# Reshaping an antibody against a STAS/SEC14 domain

A lone tyrosine stands among leucines, small residues and charged side chains in a mostly helical site on the target, a bacterial STAS/SEC14 domain-containing protein. The binder is an antibody Fv. Every structure and effect described here is computed, and none is measured.

Target: MPYKTTWEANGIVWRFYGDVTAEEIEAANDEFYRDERSDISTYQIIDVLEVNDVEWTDMDIKEMAAQDKGASLLLNRIYVAYISNKEAVTHVLEKYIEISQMLNSSWKFKGFTDMESARDWLKKAGTDTSSQKS

Starting design: VH: EVQLVESGGGLVQPGGSLRLSCAASEFSFSFTLLSWVRQAPGKGLEWVSVILKPYLTKYADSVKGRFTISRDSSKNTLYLQMNSLRAEDTAVYYCARLSLDLYFDYWGQGTLVTVSS VL: DIQMTQPPSPLFASVGDRVTITCRASQSISNELAWYQQKPGKAPKLLIYKASTLQSGVPSRFSGSGSETEFTLTISSLQPDDFATYYCQQGLQVPITFGQGTKVEIK

Here is the predicted structure of the unmutated complex.
């Protein structure tokens, strides 16, 4: 299995390994959208510390960003934390984020080098977003 | 050029079912939200449902639980399965494309659904 | 839900008139507003999106303005082809909602 999925009470965690393909990224994304827990989710954590390479063309990135922009109109605002320590992998993720920002997505993206820092950011964001009902 | 053509409208009794279809000539599936919008005779426009992916859908409260939106990318077709129909569901049903900039840029000509006892 | 309110219908006007149609949102929608024209027996047609951006192929006599909660569609010089019903629509959130429509009729 090139990646592992863990659902949490209010979010999802993916851990990817090795050489990651566009098809694997699409499959993980579809897993989230297919599950009814996505309706109540407020975050995604994407752990790519053990990824060596991402086979994701500029067109693949644009299509995923457009799909996720469309989803942001139908779902909650989601905080997306990615955990990367390799420049080449981080660069691909930054391309995705740039396009998502150009599309004016309501989702928030931030990069980290470790899980603890990512979780601290999400904890702070979850406190800020807990009053959505008021 | 995108063209949307609805079909499947007709007369149905209350409590009955009907399936609407919308054929599209050109789809960019990756970028397109597809929607049903209805208009009761002499009334305004009412959004009914939207779909991005087979499992990523939203509905107006008035139809939730009774209507199911779906799409078949291999046929470039959007569907609306309408169950437990009520007199209030009588309307012209439009298939429409909702852009990522939050507007309906293409509309079909509509198909009439009449729910009458 | 965001409610969209338009003035009572009909609005009577003559060819050549400057016509202004207003639309109010129940909460701020920034500039996420679209205007549509609909003639009897026809589907709606997009005129303006993002409050003020004119759709391709729409005559320049149509313009839109406003932000937050108050929006205006203006027809600078009404033409015979402009007698129709006009709807505003917020696209900020689901459920997507329309105003009730403003019918422009010959005076």
């Amino acid at each position: 299995m090139p990646y592992k999925t863990t659902w949490e009470a209010n979010g999802i965690v993916w851990r990817f390994y090795g050489d990651v393909t566009a098809e694997e990224i699409e499959a993980a994304n579809d897993e989230f959208y297919r599950d009814e827990r996505s309706d109540i989710s407020t975050y995604q954590i994407i752990d790519v510390l053990e990824v060596n390479d991402v086979e994701w063309t500029d067109m693949d990135i644009k299509e995923m960003a457009a799909q996720d922009k469309g989803a942001s109109l139908l779902l909650n605002r989601i905080y997306v934390a990615y955990i990367s320590n390799k420049e080449a992998v981080t660069h691909v993720l930054e391309k995705y984020i740039e396009i998502s920002q150009m599309l004016n997505s309501s989702w928030k993206f931030k990069g980290f080098t470790d899980m603890e820092s990512a979780r601290d950011w999400l904890k702070k964001a979850g406190t800020d977003t807990s009053s959505q009902k008021s | 050029e995108v063209q949307l053509v609805e079909s499947g409208g007709g007369l149905v009794q209350p409590g009955g079912s009907l399936r609407l279809s919308c054929a599209a000539s050109e789809f960019s599936f990756s970028f397109t939200l597809l929607s049903w919008v209805r208009q009761a005779p002499g009334k305004g426009l009412e959004w009914v449902s939207v779909i991005l992916k087979p499992y990523l859908t939203k509905y107006a409260d008035s139809v939730k639980g009774r209507f199911t939106i779906s799409r078949d990318s291999s046929k470039n077709t959007l569907y609306l399965q309408m169950n437990s129909l009520r007199a209030e569901d009588t309307a012209v049903y439009y298939c429409a494309r909702l852009s990522l900039d939050l507007y309906f840029d293409y509309w079909g000509q509509g198909t009439l659904v009449t729910v009458s006892s | 839900d965001i409610q969209m309110t338009q003035p009572p219908s009909p609005l009577f006007a003559s060819v050549g008139d400057r016509v202004t149609i207003t639309c109010r949102a129940s909460q701020s929608i920034s500039n996420e507003l679209a205007w549509y024209q609909q003639k009897p027996g026809k589907a709606p047609k997009l005129l303006i999106y993002k409050a003020s951006t004119l759709q391709s192929g729409v005559p320049s006599r149509f313009s839109g303005s406003g932000s937050e909660t108050e929006f205006t569609l203006t027809i600078s010089s009404l033409q015979p082809d402009d007698f129709a019903t006009y709807y505003c629509q917020q696209g900020l959130q689901v459920p997507i909602t329309f105003g009730q429509g403003t019918k422009v009729e010959i005076k």

The prefixes H: and L: mark the antibody's heavy and light chains, each numbered sequentially. Target residues have no prefix.

## Step 1: Arginine in place of H:Ser30

Does a positive charge in CDR-H1 help?

Prediction: The substitution is computed to be neutral and is not kept. Serine has no steady contact, whereas arginine forms salt bridges with Glu26 and Glu63. However, H:Tyr55 loses its packing against Tyr33, perhaps cancelling the gain.

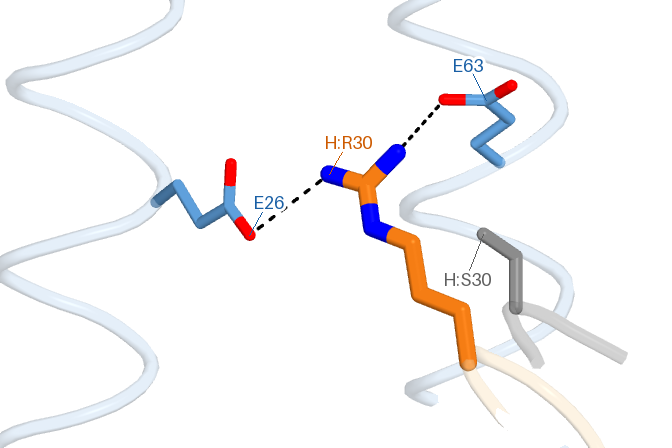
Arginine (orange) in place of H:Ser30 (gray), with target Glu26 and Glu63 (blue). These views use one predicted model apiece and draw its polar contacts as dashes; only those that persist from model to model count as bonds in the text.

## Step 2: Isoleucine in place of H:Leu52, tyrosine of H:Lys53, histidine of H:Lys58, glutamine of H:Leu100

What follows from altering CDR-H2 and CDR-H3 together?

Prediction: This is a far poorer predicted binder, so the starting design stays. Originally, H:Leu52 rests on Gly70 and Ala71, H:Lys53 bonds with Asp30 and Gln67, H:Lys58 meets Leu74, and H:Leu100 covers Ala66 and Lys69. The variant cannot be placed reliably, and no single substitution can be blamed.

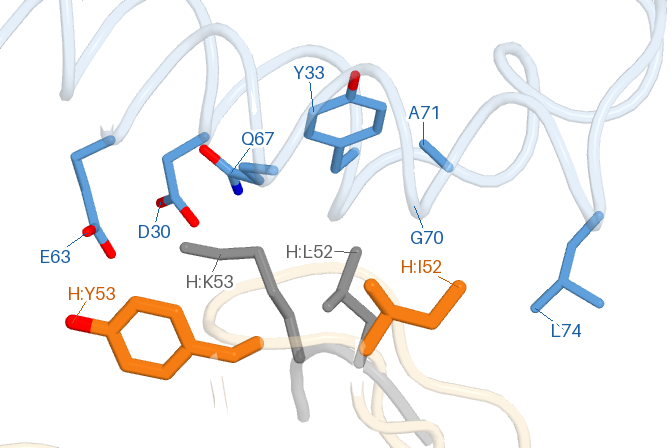
Isoleucine in place of H:Leu52 and tyrosine of H:Lys53, with Asp30, Gln67, Gly70 and Ala71.

## Step 3: Threonine in place of H:Ser28, tyrosine of H:Phe31, glutamine of H:Lys53, serine of H:Pro54

How do these uncharged, polar residues fare in CDR-H1 and CDR-H2?

Prediction: The variant is predicted to bind better and becomes the best design so far. H:Tyr31 retains phenylalanine's contacts with Glu63 and Ala66 and adds Gln67. H:Gln53 still lies against Gln67, without lysine's hydrogen bond to it or salt bridge to Asp30, while H:Tyr55 gains a hydrogen bond to Gln67. H:Ser54 newly grazes Arg34, and position 28 still has no steady contact. The credit belongs to the group.

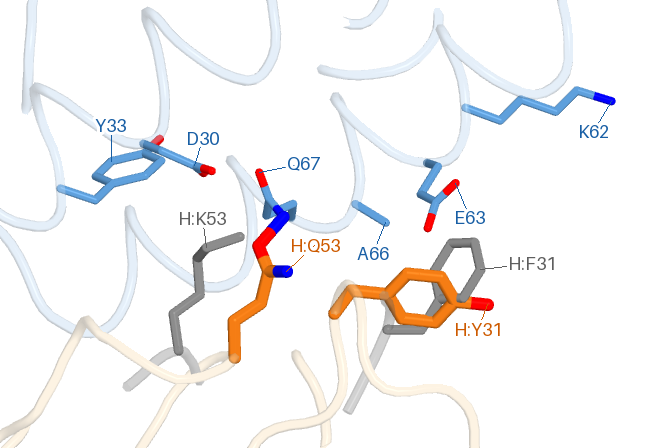
Tyrosine in place of H:Phe31 and glutamine of H:Lys53, with Asp30, Glu63, Ala66 and Gln67.

## Step 4: Arginine in place of H:Ser30

What does this arginine do among its new neighbours?

Prediction: It is computed to be favorable and is carried forward. Serine only brushes Glu63 and Gln67, but arginine forms salt bridges with Glu26 and Asp30 and a hydrogen bond with Gln67. The contrast with step 1 shows that context matters: removing H:Lys53 may have freed Asp30 for another positive partner.

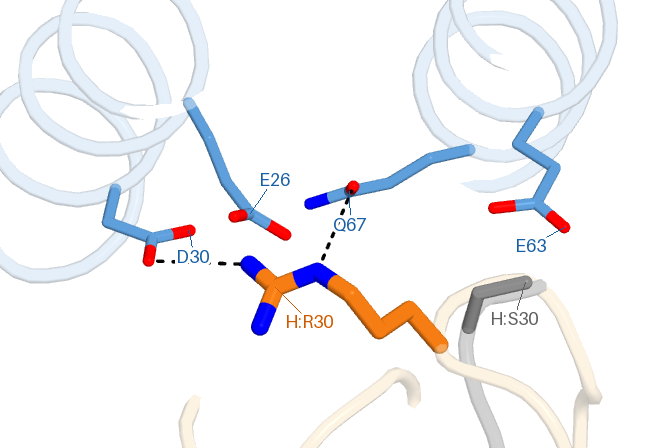
Arginine in place of H:Ser30, with Glu26, Asp30, Glu63 and Gln67.

## Step 5: Serine in place of H:Leu52

What happens when this CDR-H2 side chain shrinks?

Prediction: The result is a better predicted binder, and serine is kept. Leucine's packing against Gly70 and Ala71 gives way to faint contact with Gly70 and Leu74. H:Leu33 now reaches Leu74, and H:Ser54 meets Tyr33 and hydrogen-bonds to Gln67, although H:Tyr31 loses Gln67 and H:Tyr55 loses Asp30. A small residue may let its neighbours settle against the helix.

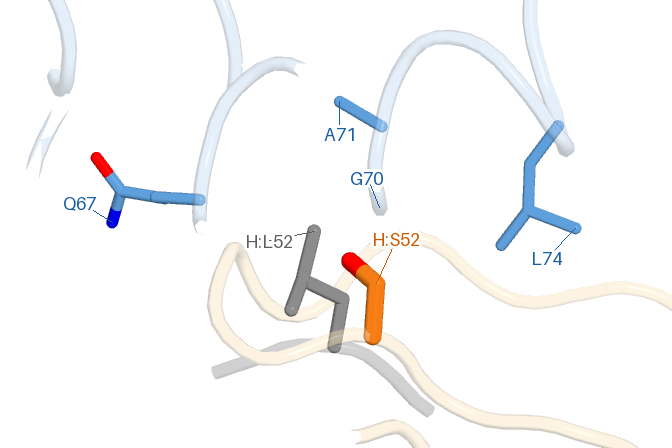
Serine in place of H:Leu52, with Gly70, Ala71 and Leu74.

## Step 6: Histidine in place of H:Tyr31, phenylalanine of H:Leu33, glutamate of H:Leu100, isoleucine of L:Val94

How does the interface respond to changes in both chains?

Prediction: The set is predicted to be strongly deleterious and is dropped. Beforehand, H:Tyr31 contacts Glu63 and Ala66, H:Leu100 contacts Ala66 and Lys69, and H:Leu33 and L:Val94 meet Leu74. Added charge or bulk could disturb this packing, but without a trustworthy pose the cause remains open.

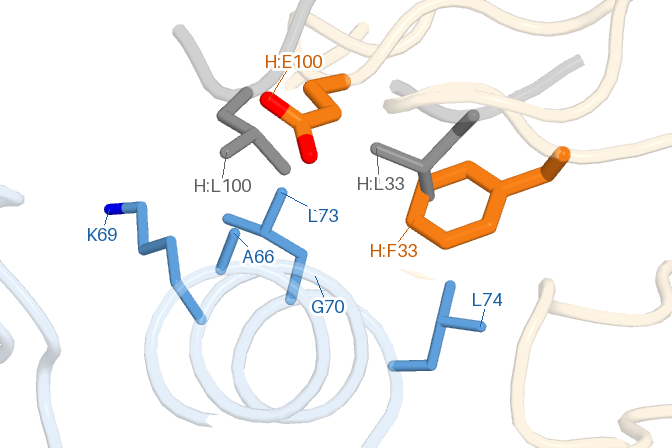
Phenylalanine in place of H:Leu33 and glutamate of H:Leu100, with Ala66, Lys69 and Leu74.

## Step 7: Asparagine in place of H:Tyr31, tryptophan of H:Val50, aspartate of H:Ser52, leucine of H:Lys58

Does redistributing size and charge across CDR-H1 and CDR-H2 help?

Prediction: Predicted binding is far worse, and nothing is kept. H:Val50, H:Ser52 and H:Lys58 originally border Leu74, with H:Tyr31 over Glu63 and Ala66. Crowding near Leu74 is plausible, but the variant's placement is too uncertain to tell.

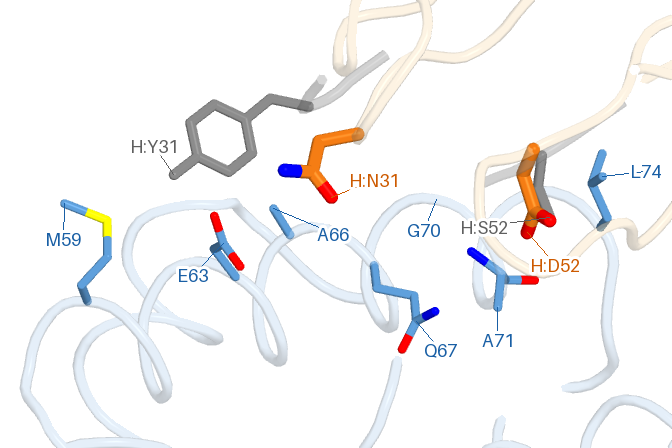
Asparagine in place of H:Tyr31 and aspartate of H:Ser52, overlaid on the earlier pose, with Glu63, Ala66, Gly70 and Leu74.

## Step 8: Histidine in place of H:Ser54

Does a ring suit this CDR-H2 position?

Prediction: Histidine is computed to be unfavorable, so serine stays. Both residues lie against Tyr33 and hydrogen-bond to Gln67, and histidine adds packing with Gln67. These contacts do not explain the decline.

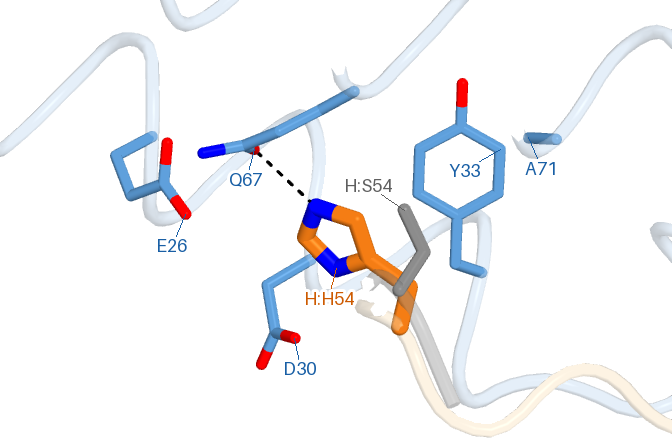
Histidine in place of H:Ser54, with Tyr33 and Gln67.

## Step 9: Glutamate in place of H:Ser52

How does a longer, acidic side chain fare here?

Prediction: It gives a far poorer predicted binder and is discarded. Where serine skims the surface, glutamate presses on Gly70, Ala71 and Leu74, and both H:Leu33 and H:Leu56 lose Leu74. It probably displaces those leucines while putting a charge against nonpolar surface.

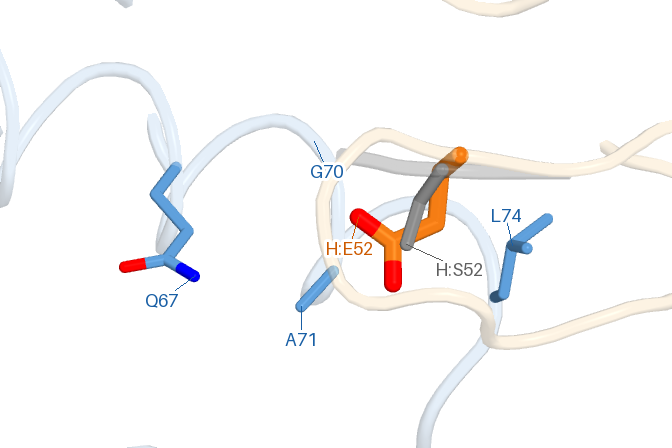
Glutamate in place of H:Ser52, with Gly70, Ala71 and Leu74.

## Step 10: Methionine in place of L:Val94

What does a longer hydrophobic residue do in CDR-L3?

Prediction: The change is predicted to be neutral, and valine remains. Either side chain rests against Leu74, suggesting that valine already reaches far enough.

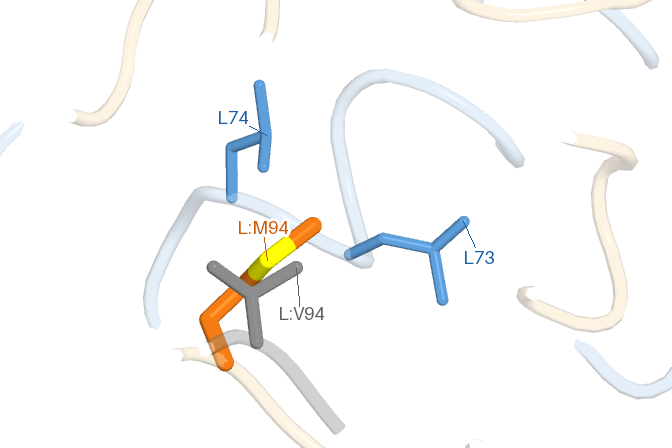
Methionine in place of L:Val94, with Leu73 and Leu74.

## Step 11: Serine in place of H:Arg30, glycine of H:Tyr31, proline of H:Leu102, alanine of L:Val94

What comes of trimming several side chains at once?

Prediction: The variant is predicted to bind worse and is set aside. At position 30, the salt bridge to Glu63 becomes a hydrogen bond. Tyrosine's packing with Glu63 and Ala66 dwindles to glycine's glancing contacts, and L:Ala94 leaves Leu74 and only grazes Leu73. H:Pro102 retains Leu73, and H:Leu33 gains Gly70. Thinner packing may contribute, though no substitution is isolated.

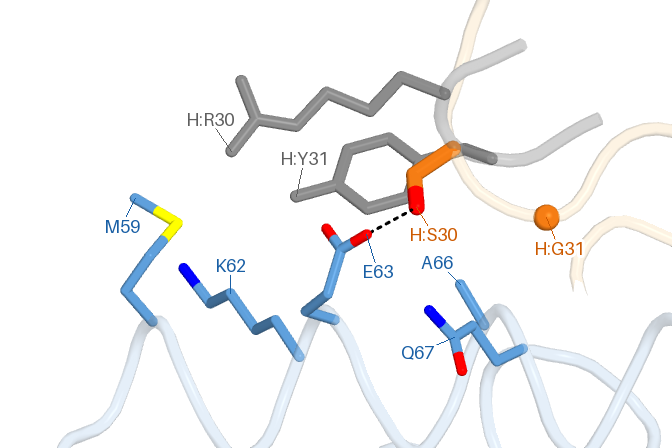
Glycine in place of H:Tyr31 and serine of H:Arg30, with Glu63, Ala66 and Gln67.

## Step 12: Asparagine in place of H:Leu56, alanine of H:Thr57, phenylalanine of both H:Lys58 and H:Leu100

How does this remodelling of CDR-H2 and CDR-H3 fare?

Prediction: It is computed to be highly unfavorable and is not adopted. In the best design so far, H:Leu56 nestles among Tyr33, Ala71, Leu74 and Leu75, H:Thr57 and H:Lys58 flank Leu74, and H:Leu100 covers Ala66 and Lys69. Polar asparagine may suit that hydrophobic cluster poorly, but no dependable pose emerges to check this.

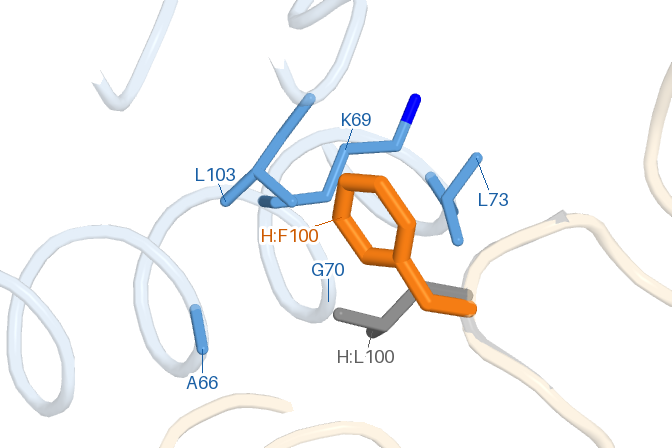
Phenylalanine in place of H:Leu100, overlaid on the earlier pose, with Ala66 and Lys69.

## Step 13: Arginine in place of H:Gln53, lysine of H:Ser54, isoleucine of H:Leu100, proline of H:Leu102

Does a more positive CDR-H2 work with a reshaped CDR-H3?

Prediction: The combination is predicted to bind far worse and is dropped. H:Arg53, like glutamine, only brushes Gln67. H:Lys54 trades serine's hydrogen bond to Gln67 for salt bridges with Glu26 and Asp30. H:Ile100 adds Leu103 and a backbone hydrogen bond with Lys69, H:Asp101 pairs with Lys69, and H:Pro102 keeps Leu73. Yet the pose shifts and L:Val94 loses Leu74, which may outweigh the additions.

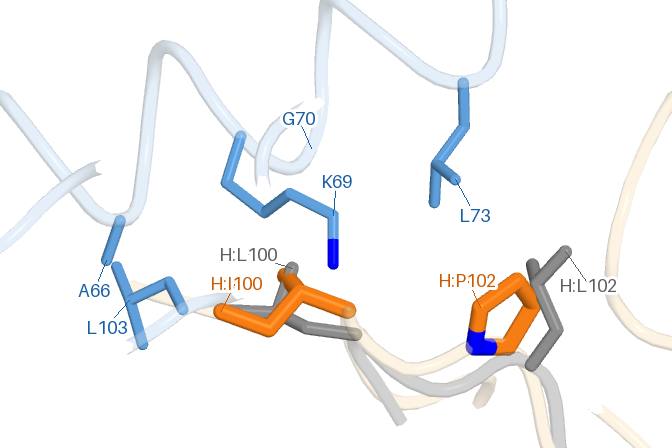
Isoleucine in place of H:Leu100 and proline of H:Leu102, with Ala66, Lys69, Leu73 and Leu103.

## Step 14: Histidine in place of H:Arg30

What does a shorter, mostly uncharged residue do here?

Prediction: Predicted binding is about the same, and arginine stays. The salt bridge that arginine now makes with Glu63 is reduced to a light touch, suggesting that this pairing is dispensable.

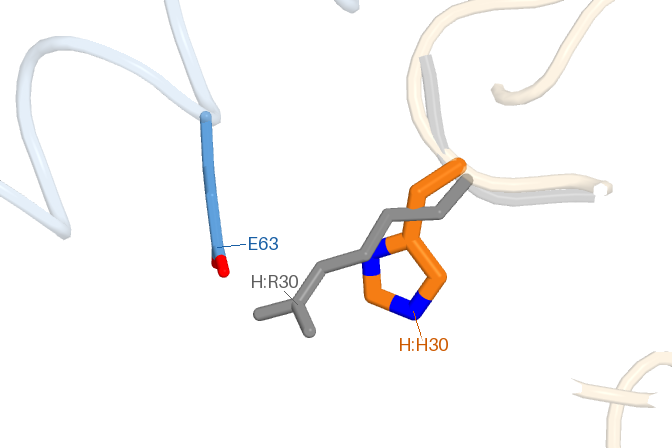
Histidine in place of H:Arg30, with Glu63.

## Step 15: Phenylalanine in place of H:Leu33

How does this CDR-H1 substitution fare alone?

Prediction: It is predicted to be strongly deleterious, so leucine remains. The ring extends leucine's Leu74 contact to Gly70 and Leu73. H:Tyr55 gains Arg34, and H:Lys58 bonds with Asp39 and the Leu74 backbone. But H:Ser54 loses its hydrogen bond to Gln67, H:Leu56 loses Tyr33, and H:Leu100 loses Ala66. The extra bulk may act as a wedge.

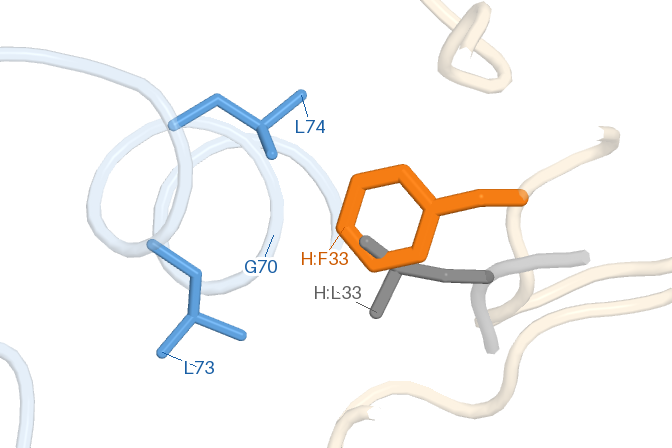
Phenylalanine in place of H:Leu33, with Gly70, Leu73 and Leu74.

## The resulting design

The best design overall comes from step 5 and is a far better predicted binder than the start, with a confidently modelled interface. It carries H:Thr28, H:Arg30, H:Tyr31, H:Ser52, H:Gln53 and H:Ser54.

Final design: VH: EVQLVESGGGLVQPGGSLRLSCAASEFTFRYTLLSWVRQAPGKGLEWVSVISQSYLTKYADSVKGRFTISRDSSKNTLYLQMNSLRAEDTAVYYCARLSLDLYFDYWGQGTLVTVSS VL: DIQMTQPPSPLFASVGDRVTITCRASQSISNELAWYQQKPGKAPKLLIYKASTLQSGVPSRFSGSGSETEFTLTISSLQPDDFATYYCQQGLQVPITFGQGTKVEIK

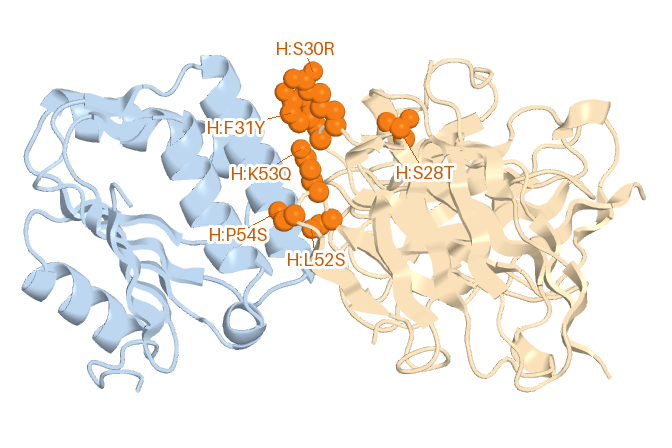
The final complex, with the target pale blue, the binder pale orange and changed side chains as orange spheres.

## What this target wants

The predictions favor moderately sized side chains around Leu74, supplied by H:Leu33, H:Val50, H:Leu56, H:Lys58 and L:Val94, where methionine also serves. H:Leu100 and H:Leu102 extend the nonpolar packing over Ala66, Lys69 and Leu73, and aromatic H:Tyr31 covers Glu63 and Ala66. Many of these positions change only in groups, so their individual needs are uncertain.

Small, uncharged residues are favored at H:Ser52, facing Gly70, and H:Ser54, beside Tyr33 and Gln67. H:Arg30 suits the acidic edge, although histidine does about as well.

The predictions argue against bulk or negative charge at heavy-chain position 52, and against phenylalanine at 33 or histidine at 54. Extra contacts, even salt bridges, do not ensure better predicted binding, especially when the surrounding fit is disturbed.